# Reshaping a minibinder against bacterial homocysteine desulfhydrase

We start with a minibinder of 65 residues that lays two helices against its target, a bacterial homocysteine desulfhydrase.

Here is the target, which may be just one domain of the enzyme: MNPTTDVFEQRVAQLEGGVGALAVSSGQAAITYSILNIAEAGDEIVSSTSLYGGTYNLFAHTLPKLGIHVRFVAPDDLEDFRRALTQRTKAIYVETIGNPKGDIPDLEAIADLAHEHGLPLIVDNTFATPYLCRPIEHGADIVIHSATKFIGGHGTSIGGVMVDSGKFNWT

And here is the starting binder: SNMTKKEKIALAKREAKIRDRFQKVMSEEIEKNKDSMSPKERKEAVEFRLSVVADFNTAIKQILN

Predicted starting complex, target first:
Amino acid sequence: MNPTTDVFEQRVAQLEGGVGALAVSSGQAAITYSILNIAEAGDEIVSSTSLYGGTYNLFAHTLPKLGIHVRFVAPDDLEDFRRALTQRTKAIYVETIGNPKGDIPDLEAIADLAHEHGLPLIVDNTFATPYLCRPIEHGADIVIHSATKFIGGHGTSIGGVMVDSGKFNWT
Amino acid sequence: SNMTKKEKIALAKREAKIRDRFQKVMSEEIEKNKDSMSPKERKEAVEFRLSVVADFNTAIKQILN
């Protein structure tokens, strides 16, 4: 383990209010890693349609090759999220501020829905950053960052990170 | 808090299983589509596969440390 990486992980976890973080090679890899630890072939994810383009391609084209189906719903319609849930659903996924329109989903309402069904809420907070919004405070269980420029003094390219809230019962 | 050595090994084995399945599926997809992929598309697919495998390896090291 690289001691510099450990300090970075602790810093990001503190900024987001999580109990731990894992630095990864890219944001796309962080999302993939997180989903593969939750879902397997035959499982489903429910996701907002308001996504960064690379994330949309991952969900629409790559995950199905792994046997994971993604159901897309509009971020502003809680009942559409509810209707999309099936017995195969393993997580709900949103971005704090949706691409490209800048849509802002009601994280607390979506988190309540997810937890009502025993599901984790995964939130990509790259665009908002922990300075504008800390999704864990609104019920997010995993927070994803595709770029971490919000760490002061850092000017080089950054991979991804995932942050664990420590609040979800994974059993 | 602190996992036992046995628990760490079991978790690392679980992570390795997921990594190996991901690598197998993605490798088969790249081979299956090799004649329909541009050189750029193939390079991107290979790099993505390697990056996710590397992330699993990093997680396994962290679990066992």

Every structure and binding effect you will meet comes from computation, not from measurement.

Let's walk along the binder's first helix. R14 hydrogen-bonds to the target's N37, and E15 to its Y33. Then I18, F22, V25 and M26 cover a stretch formed by the target's L36, L66 and T62, and E29 lies against target K65. On the second helix, F48 and V52 sit over the target's Q28, A29 and T32, while D55 hydrogen-bonds to target S25. F56 and A59 both meet target Y33, and Q62 reaches target M1.

At each step we make one substitution in the binder and compare the result with the current lead, our best design so far.

## Step 1: R14→Q

In the presence of R14→Q, predicted binding to the target appears diminished. The arginine, on the first helix, hydrogen-bonds to the target's N37, backbone included, whereas glutamine makes no lasting contact. Glutamine can form hydrogen bonds too, so perhaps it lacks the reach or the geometry. We keep the starting design.

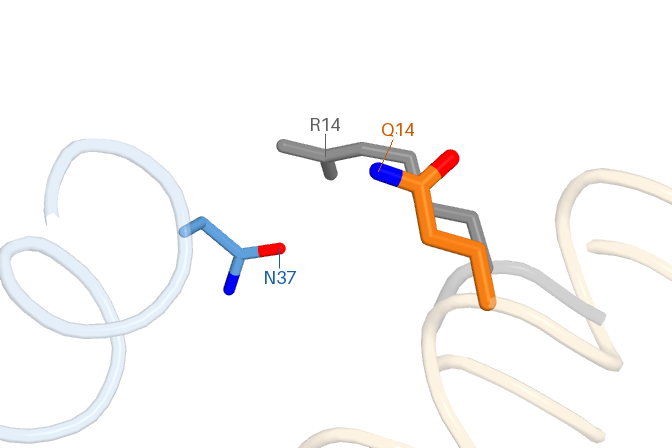
R14→Q beside target N37, with the old side chain in gray, the new one in orange and target residues in blue. In every panel, a dashed line is a polar contact in that particular model; a bond that most other predictions lack is treated as absent in the text.

## Step 2: V25→M

If the binder is edited by V25→M, it is predicted to bind the target much less strongly. Valine and methionine both rest against the target's L66, so the contacts alone don't explain the drop. The space may simply suit a compact side chain better than a long one.

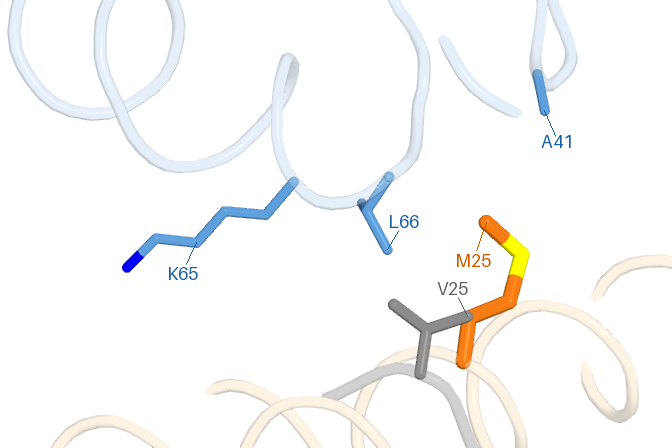
V25→M with target A41, K65 and L66.

## Step 3: A59→E

In the model, A59→E seems highly unfavorable to binding. Alanine, on the second helix, sits against the target's Y33; with glutamate, the binder can no longer be placed with confidence. A plausible reason is the cost of pushing a negative charge into a largely nonpolar spot.

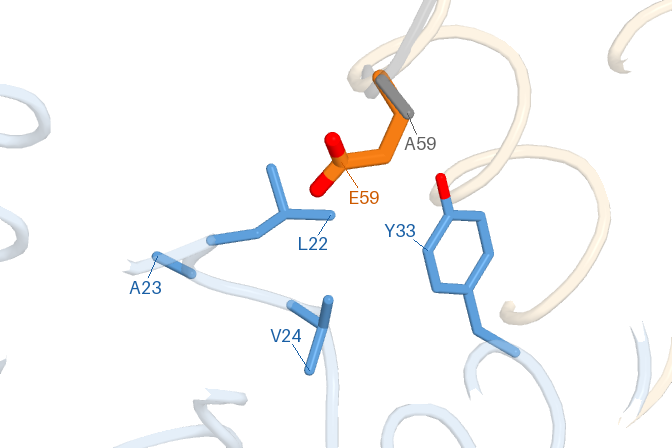
A59→E laid onto the earlier design's pose, with target L22, A23, V24 and Y33.

## Step 4: F56→Y

With F56→Y, the computed association with the target seems to deteriorate. Phenylalanine touches both Y33 and L36 of the target, and tyrosine keeps only Y33. Elsewhere, binder F22 gains target T32, V25 gains target K65, and E29 forms a salt bridge with that same lysine. Those additions don't rescue the variant, which suggests that the extra hydroxyl disturbs an important fit.

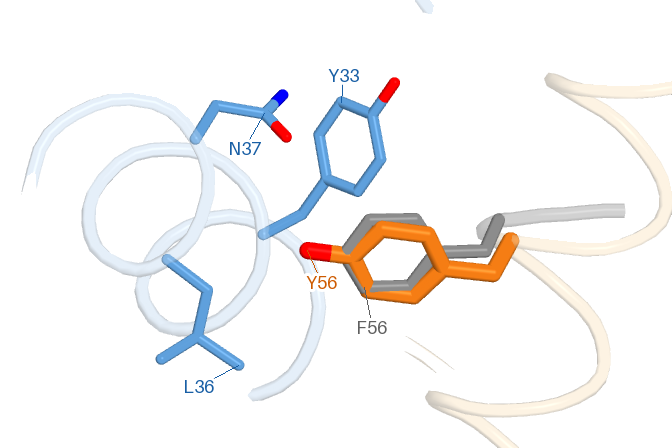
F56→Y with target Y33, L36 and N37.

## Step 5: R21→W

The R21→W variant probably binds the target better, according to the prediction. Arginine at this first-helix position only grazes the target's A41 and L66. Tryptophan settles against target L36, E40 and L66, and binder M26 now reaches L66 as well. The broad indole ring likely covers nonpolar surface that the arginine leaves unused. We carry W21 forward in the current lead.

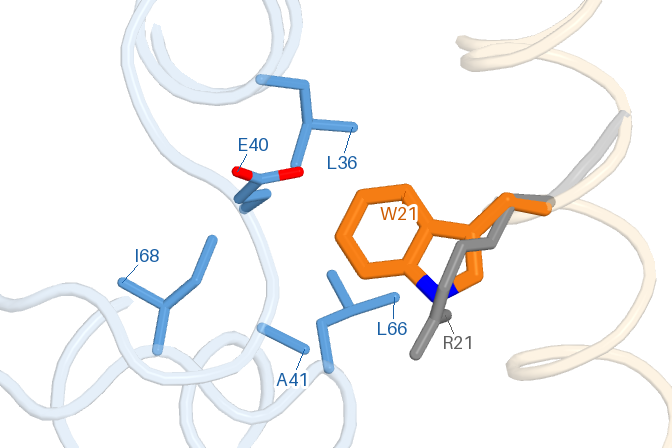
R21→W with target L36, E40, A41, L66 and I68.

## Step 6: K6→A

In the presence of K6→A, modelled binding appears essentially unaffected. We are near the start of the first helix, away from the interface, and neither lysine nor alanine makes a sustained contact with the target. With no gain to collect, the lysine stays.

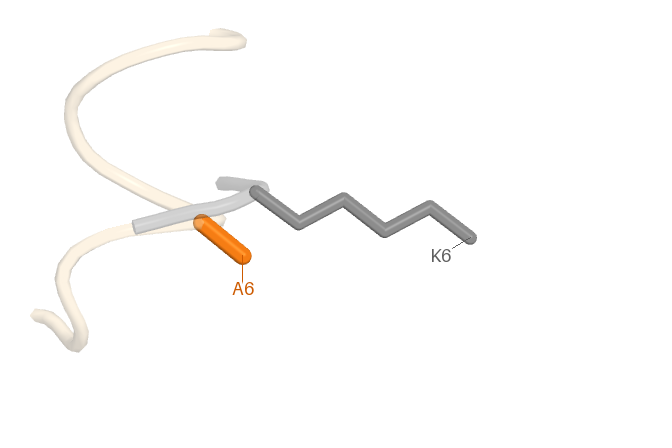
K6→A, with no target residue near enough to be drawn.

## Step 7: F22→H

If we edit the current lead by F22→H, we expect it to bind much less strongly. Phenylalanine spans the target's L36 and L66, and the histidine variant has no reliable binding pose. Histidine is still aromatic, but it is smaller and more polar, presumably a poor partner for leucines.

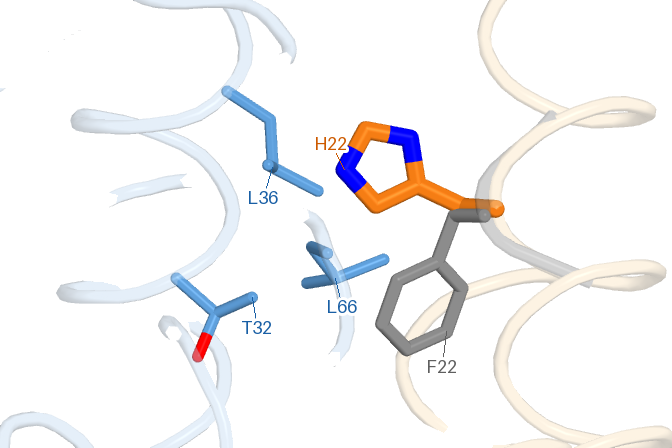
F22→H laid onto the earlier design's pose, with target T32, L36 and L66.

## Step 8: F56→K

It seems that F56→K, placed in the current lead, is very unfavorable to predicted binding. We trade the ring that lies on the target's Y33 and L36 for a flexible, charged chain, and the arrangement of the complex becomes uncertain. Lysine probably gives up that flat packing surface while bringing a charge that is costly to bury.

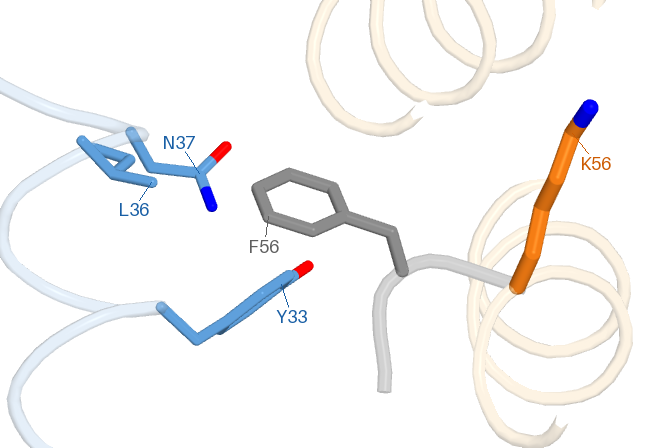
F56→K laid onto the earlier design's pose, with target Y33, L36 and N37.

## Step 9: E15→T

With E15→T, the modelled association seems to deteriorate sharply. Glutamate both leans on the target's Y33 and hydrogen-bonds to it; with threonine, no dependable pose emerges. Threonine is probably too short to make that bond, and it is also less comfortable in a helix.

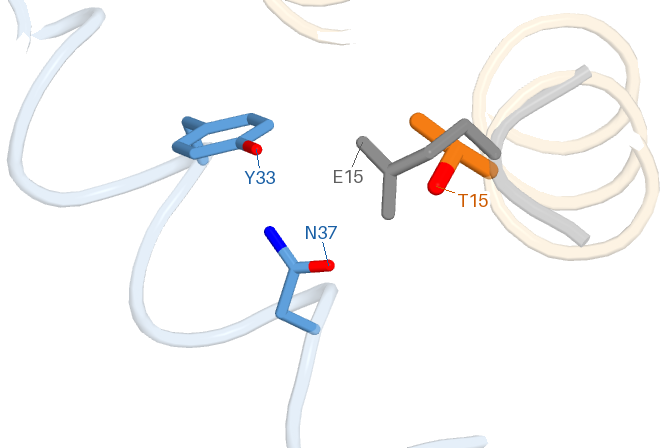
E15→T with target Y33 and N37.

## Step 10: I18→E

The I18→E variant is predicted to bind far worse. Isoleucine, a turn along the helix from E15, nestles against the target's L36, and with glutamate there the model cannot settle on a placement. Notice the contrast: the residue that suits a tyrosine hydroxyl at binder position 15 seems badly matched to the leucine facing position 18.

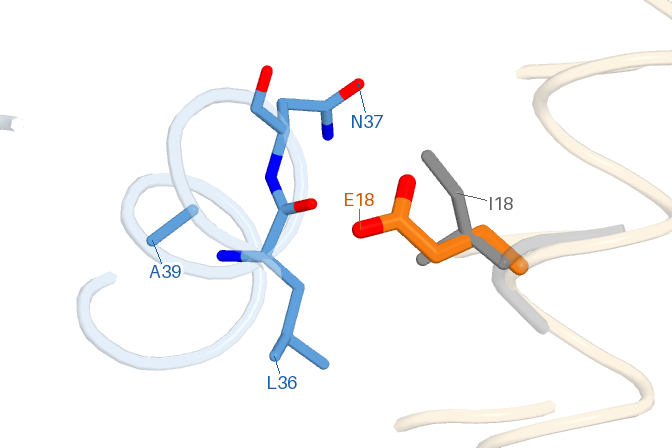
I18→E laid onto the earlier design's pose, with target L36, N37 and A39.

## Step 11: F56→L

In the presence of F56→L, computed binding appears greatly diminished. Leucine keeps the position hydrophobic, yet the well-defined fit that phenylalanine has on the target's Y33 and L36 gives way to an uncertain pose. So being nonpolar is apparently not enough; the size and flatness of the ring may matter too.

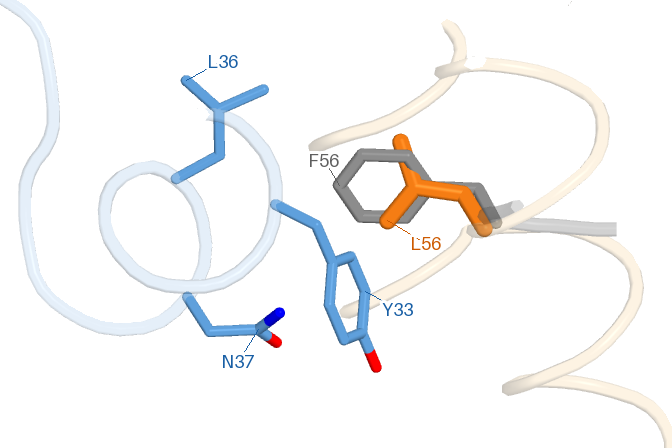
F56→L with target Y33, L36 and N37.

## Step 12: F56→I

If the binder instead receives F56→I, it is expected to bind far less strongly. Again we have no trustworthy pose. Isoleucine branches close to the backbone and probably cannot span the target's Y33 and L36 as the ring does. Phenylalanine has now fared better here than tyrosine, lysine, leucine and isoleucine.

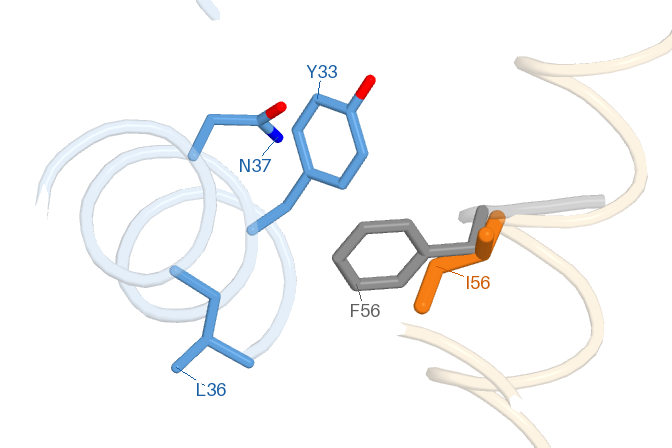
F56→I laid onto the earlier design's pose, with target Y33, L36 and N37.

## Step 13: V25→W

The prediction suggests that V25→W is strongly unfavorable to binding. Valine tucks against the target's L66, while the tryptophan variant finds no convincing way to sit. Taken with methionine, this points to limited room. Tryptophan helps just one turn away, at binder position 21, so the value of bulk seems very local.

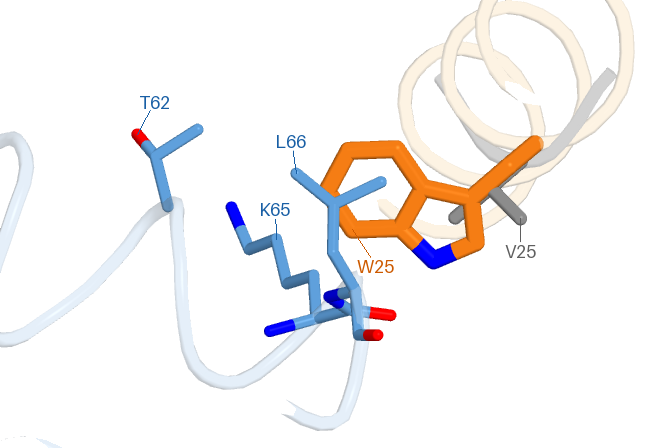
V25→W laid onto the earlier design's pose, with target T62, K65 and L66.

## Step 14: F48→S

With F48→S, the predicted association seems to weaken drastically. This phenylalanine, on the second helix, covers the target's Q28 and T32, and with serine the binder's position is in doubt. Those target residues are polar, but their carbon atoms still offer a packing surface, which a tiny serine presumably leaves bare.

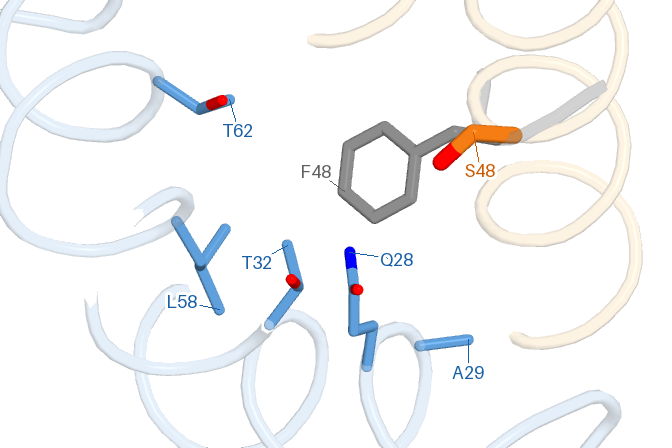
F48→S laid onto the earlier design's pose, with target Q28, A29, T32, L58 and T62.

## Step 15: F22→T

The F22→T variant probably binds far worse, by the computed comparison. We remove the ring that links the target's L36 and L66, and confidence in the pose goes with it. Like histidine, threonine is smaller and more polar than phenylalanine, so both results suggest a need for a large nonpolar side chain.

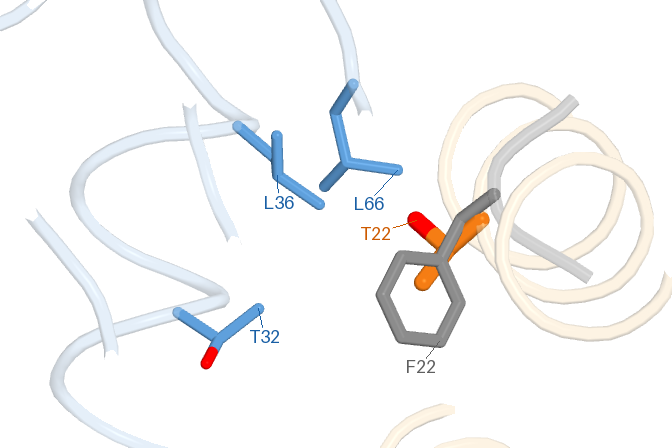
F22→T with target T32, L36 and L66.

## Step 16: A59→V

In the presence of A59→V, predicted binding appears enhanced. Valine keeps alanine's contact with the target's Y33 and extends to target L22. Elsewhere, binder I18 picks up target N37, while a backbone-mediated hydrogen bond between binder S51 and target S25 is lost. Recall the glutamate at this position: there seems to be room for more than alanine, provided the addition is compact and nonpolar. V59 joins W21 in the current lead.

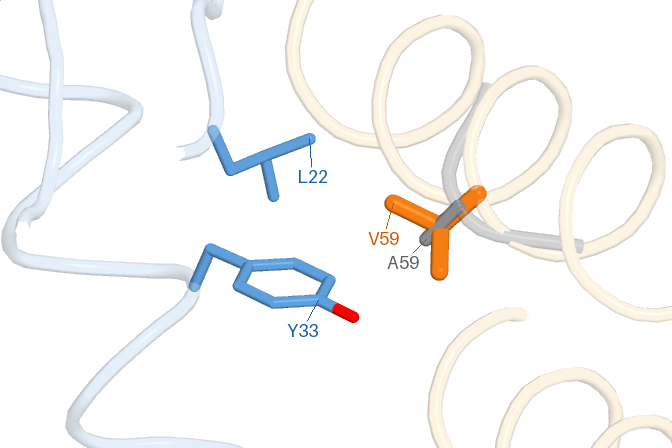
A59→V with target L22 and Y33.

## Step 17: F22→H

If we apply F22→H again, now alongside V59, the binder is predicted to hold the target much less strongly. Phenylalanine's contacts with the target's L36 and L66 once more give way to an unresolved pose. Better packing on the second helix apparently cannot make up for a polar ring here.

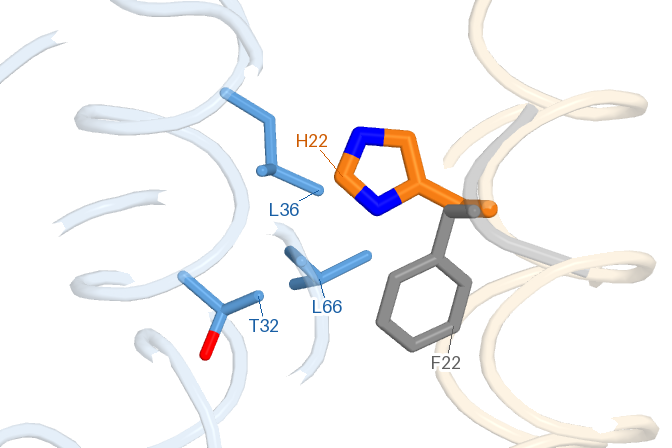
F22→H laid onto the earlier design's pose, with target T32, L36 and L66.

## Step 18: E29→D

It seems that E29→D, placed in the current lead, is favorable to modelled binding. Glutamate, on the first helix, lies against the target's K65. Aspartate keeps that contact and adds a salt bridge to the lysine. The charge is the same, so the shorter chain likely positions it better. We carry D29 forward.

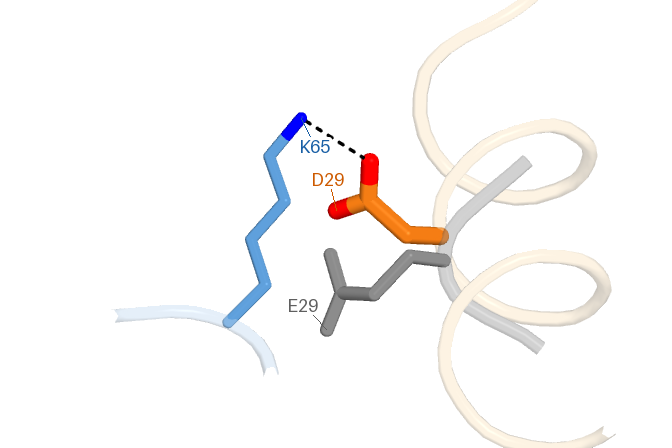
E29→D with target K65.

## Step 19: R14→W

With R14→W, the computed association seems to deteriorate. Tryptophan only brushes the target's N37, and the arginine's hydrogen bonds are gone. Glutamine loses them too, so this position appears to depend on arginine's long reach and hydrogen-bond donors, which bulk cannot replace. R14 stays.

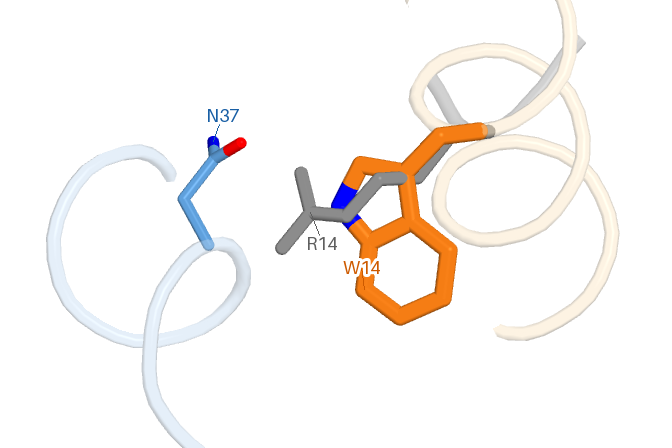
R14→W with target N37.

## The resulting design

Our best design overall carries R21→W + A59→V + E29→D. It is predicted to bind far better than the starting binder, and its interface is modelled with confidence.

Here is its sequence: SNMTKKEKIALAKREAKIRDWFQKVMSEDIEKNKDSMSPKERKEAVEFRLSVVADFNTVIKQILN

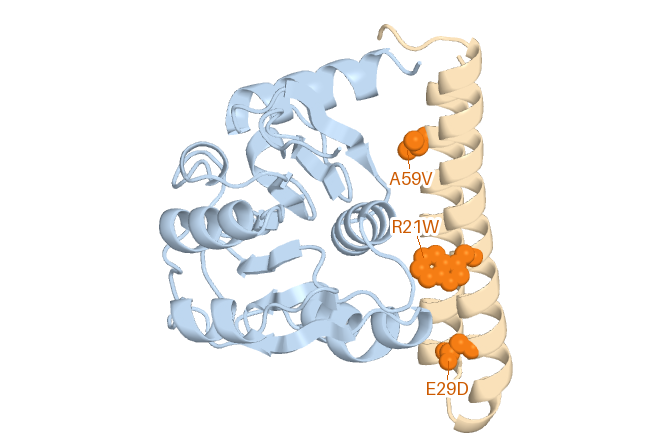
The final complex, with the target in pale blue, the binder in pale orange and the side chains that differ from the start as orange spheres.

## What this target wants from a binder

The predictions favor a closely fitted nonpolar core over the target's Y33, L36 and L66. On the binder, that means phenylalanine at 22 and 56, a hydrophobic residue such as isoleucine at 18, and a large side chain such as phenylalanine at 48, over target Q28 and T32. They also favor matching size to the space: a broad tryptophan at 21, but a compact valine at 25 and another at 59, where it reaches target L22.

Around that core, the preferred polar residues are those that meet a specific partner: binder R14 with target N37, E15 with target Y33, and D29 with target K65. Binder M26, V52 and D55 also sit in the interface, with D55 hydrogen-bonding to target S25, but we have not tested alternatives there.

What should you avoid? The predictions argue against charge at binder positions 18, 56 and 59, smaller polar residues at 22 and 48, extra bulk at 25, and giving up the hydrogen bonds at 14 and 15. At 56, even conservative substitutions are disfavored, so the modelled preference is for phenylalanine itself.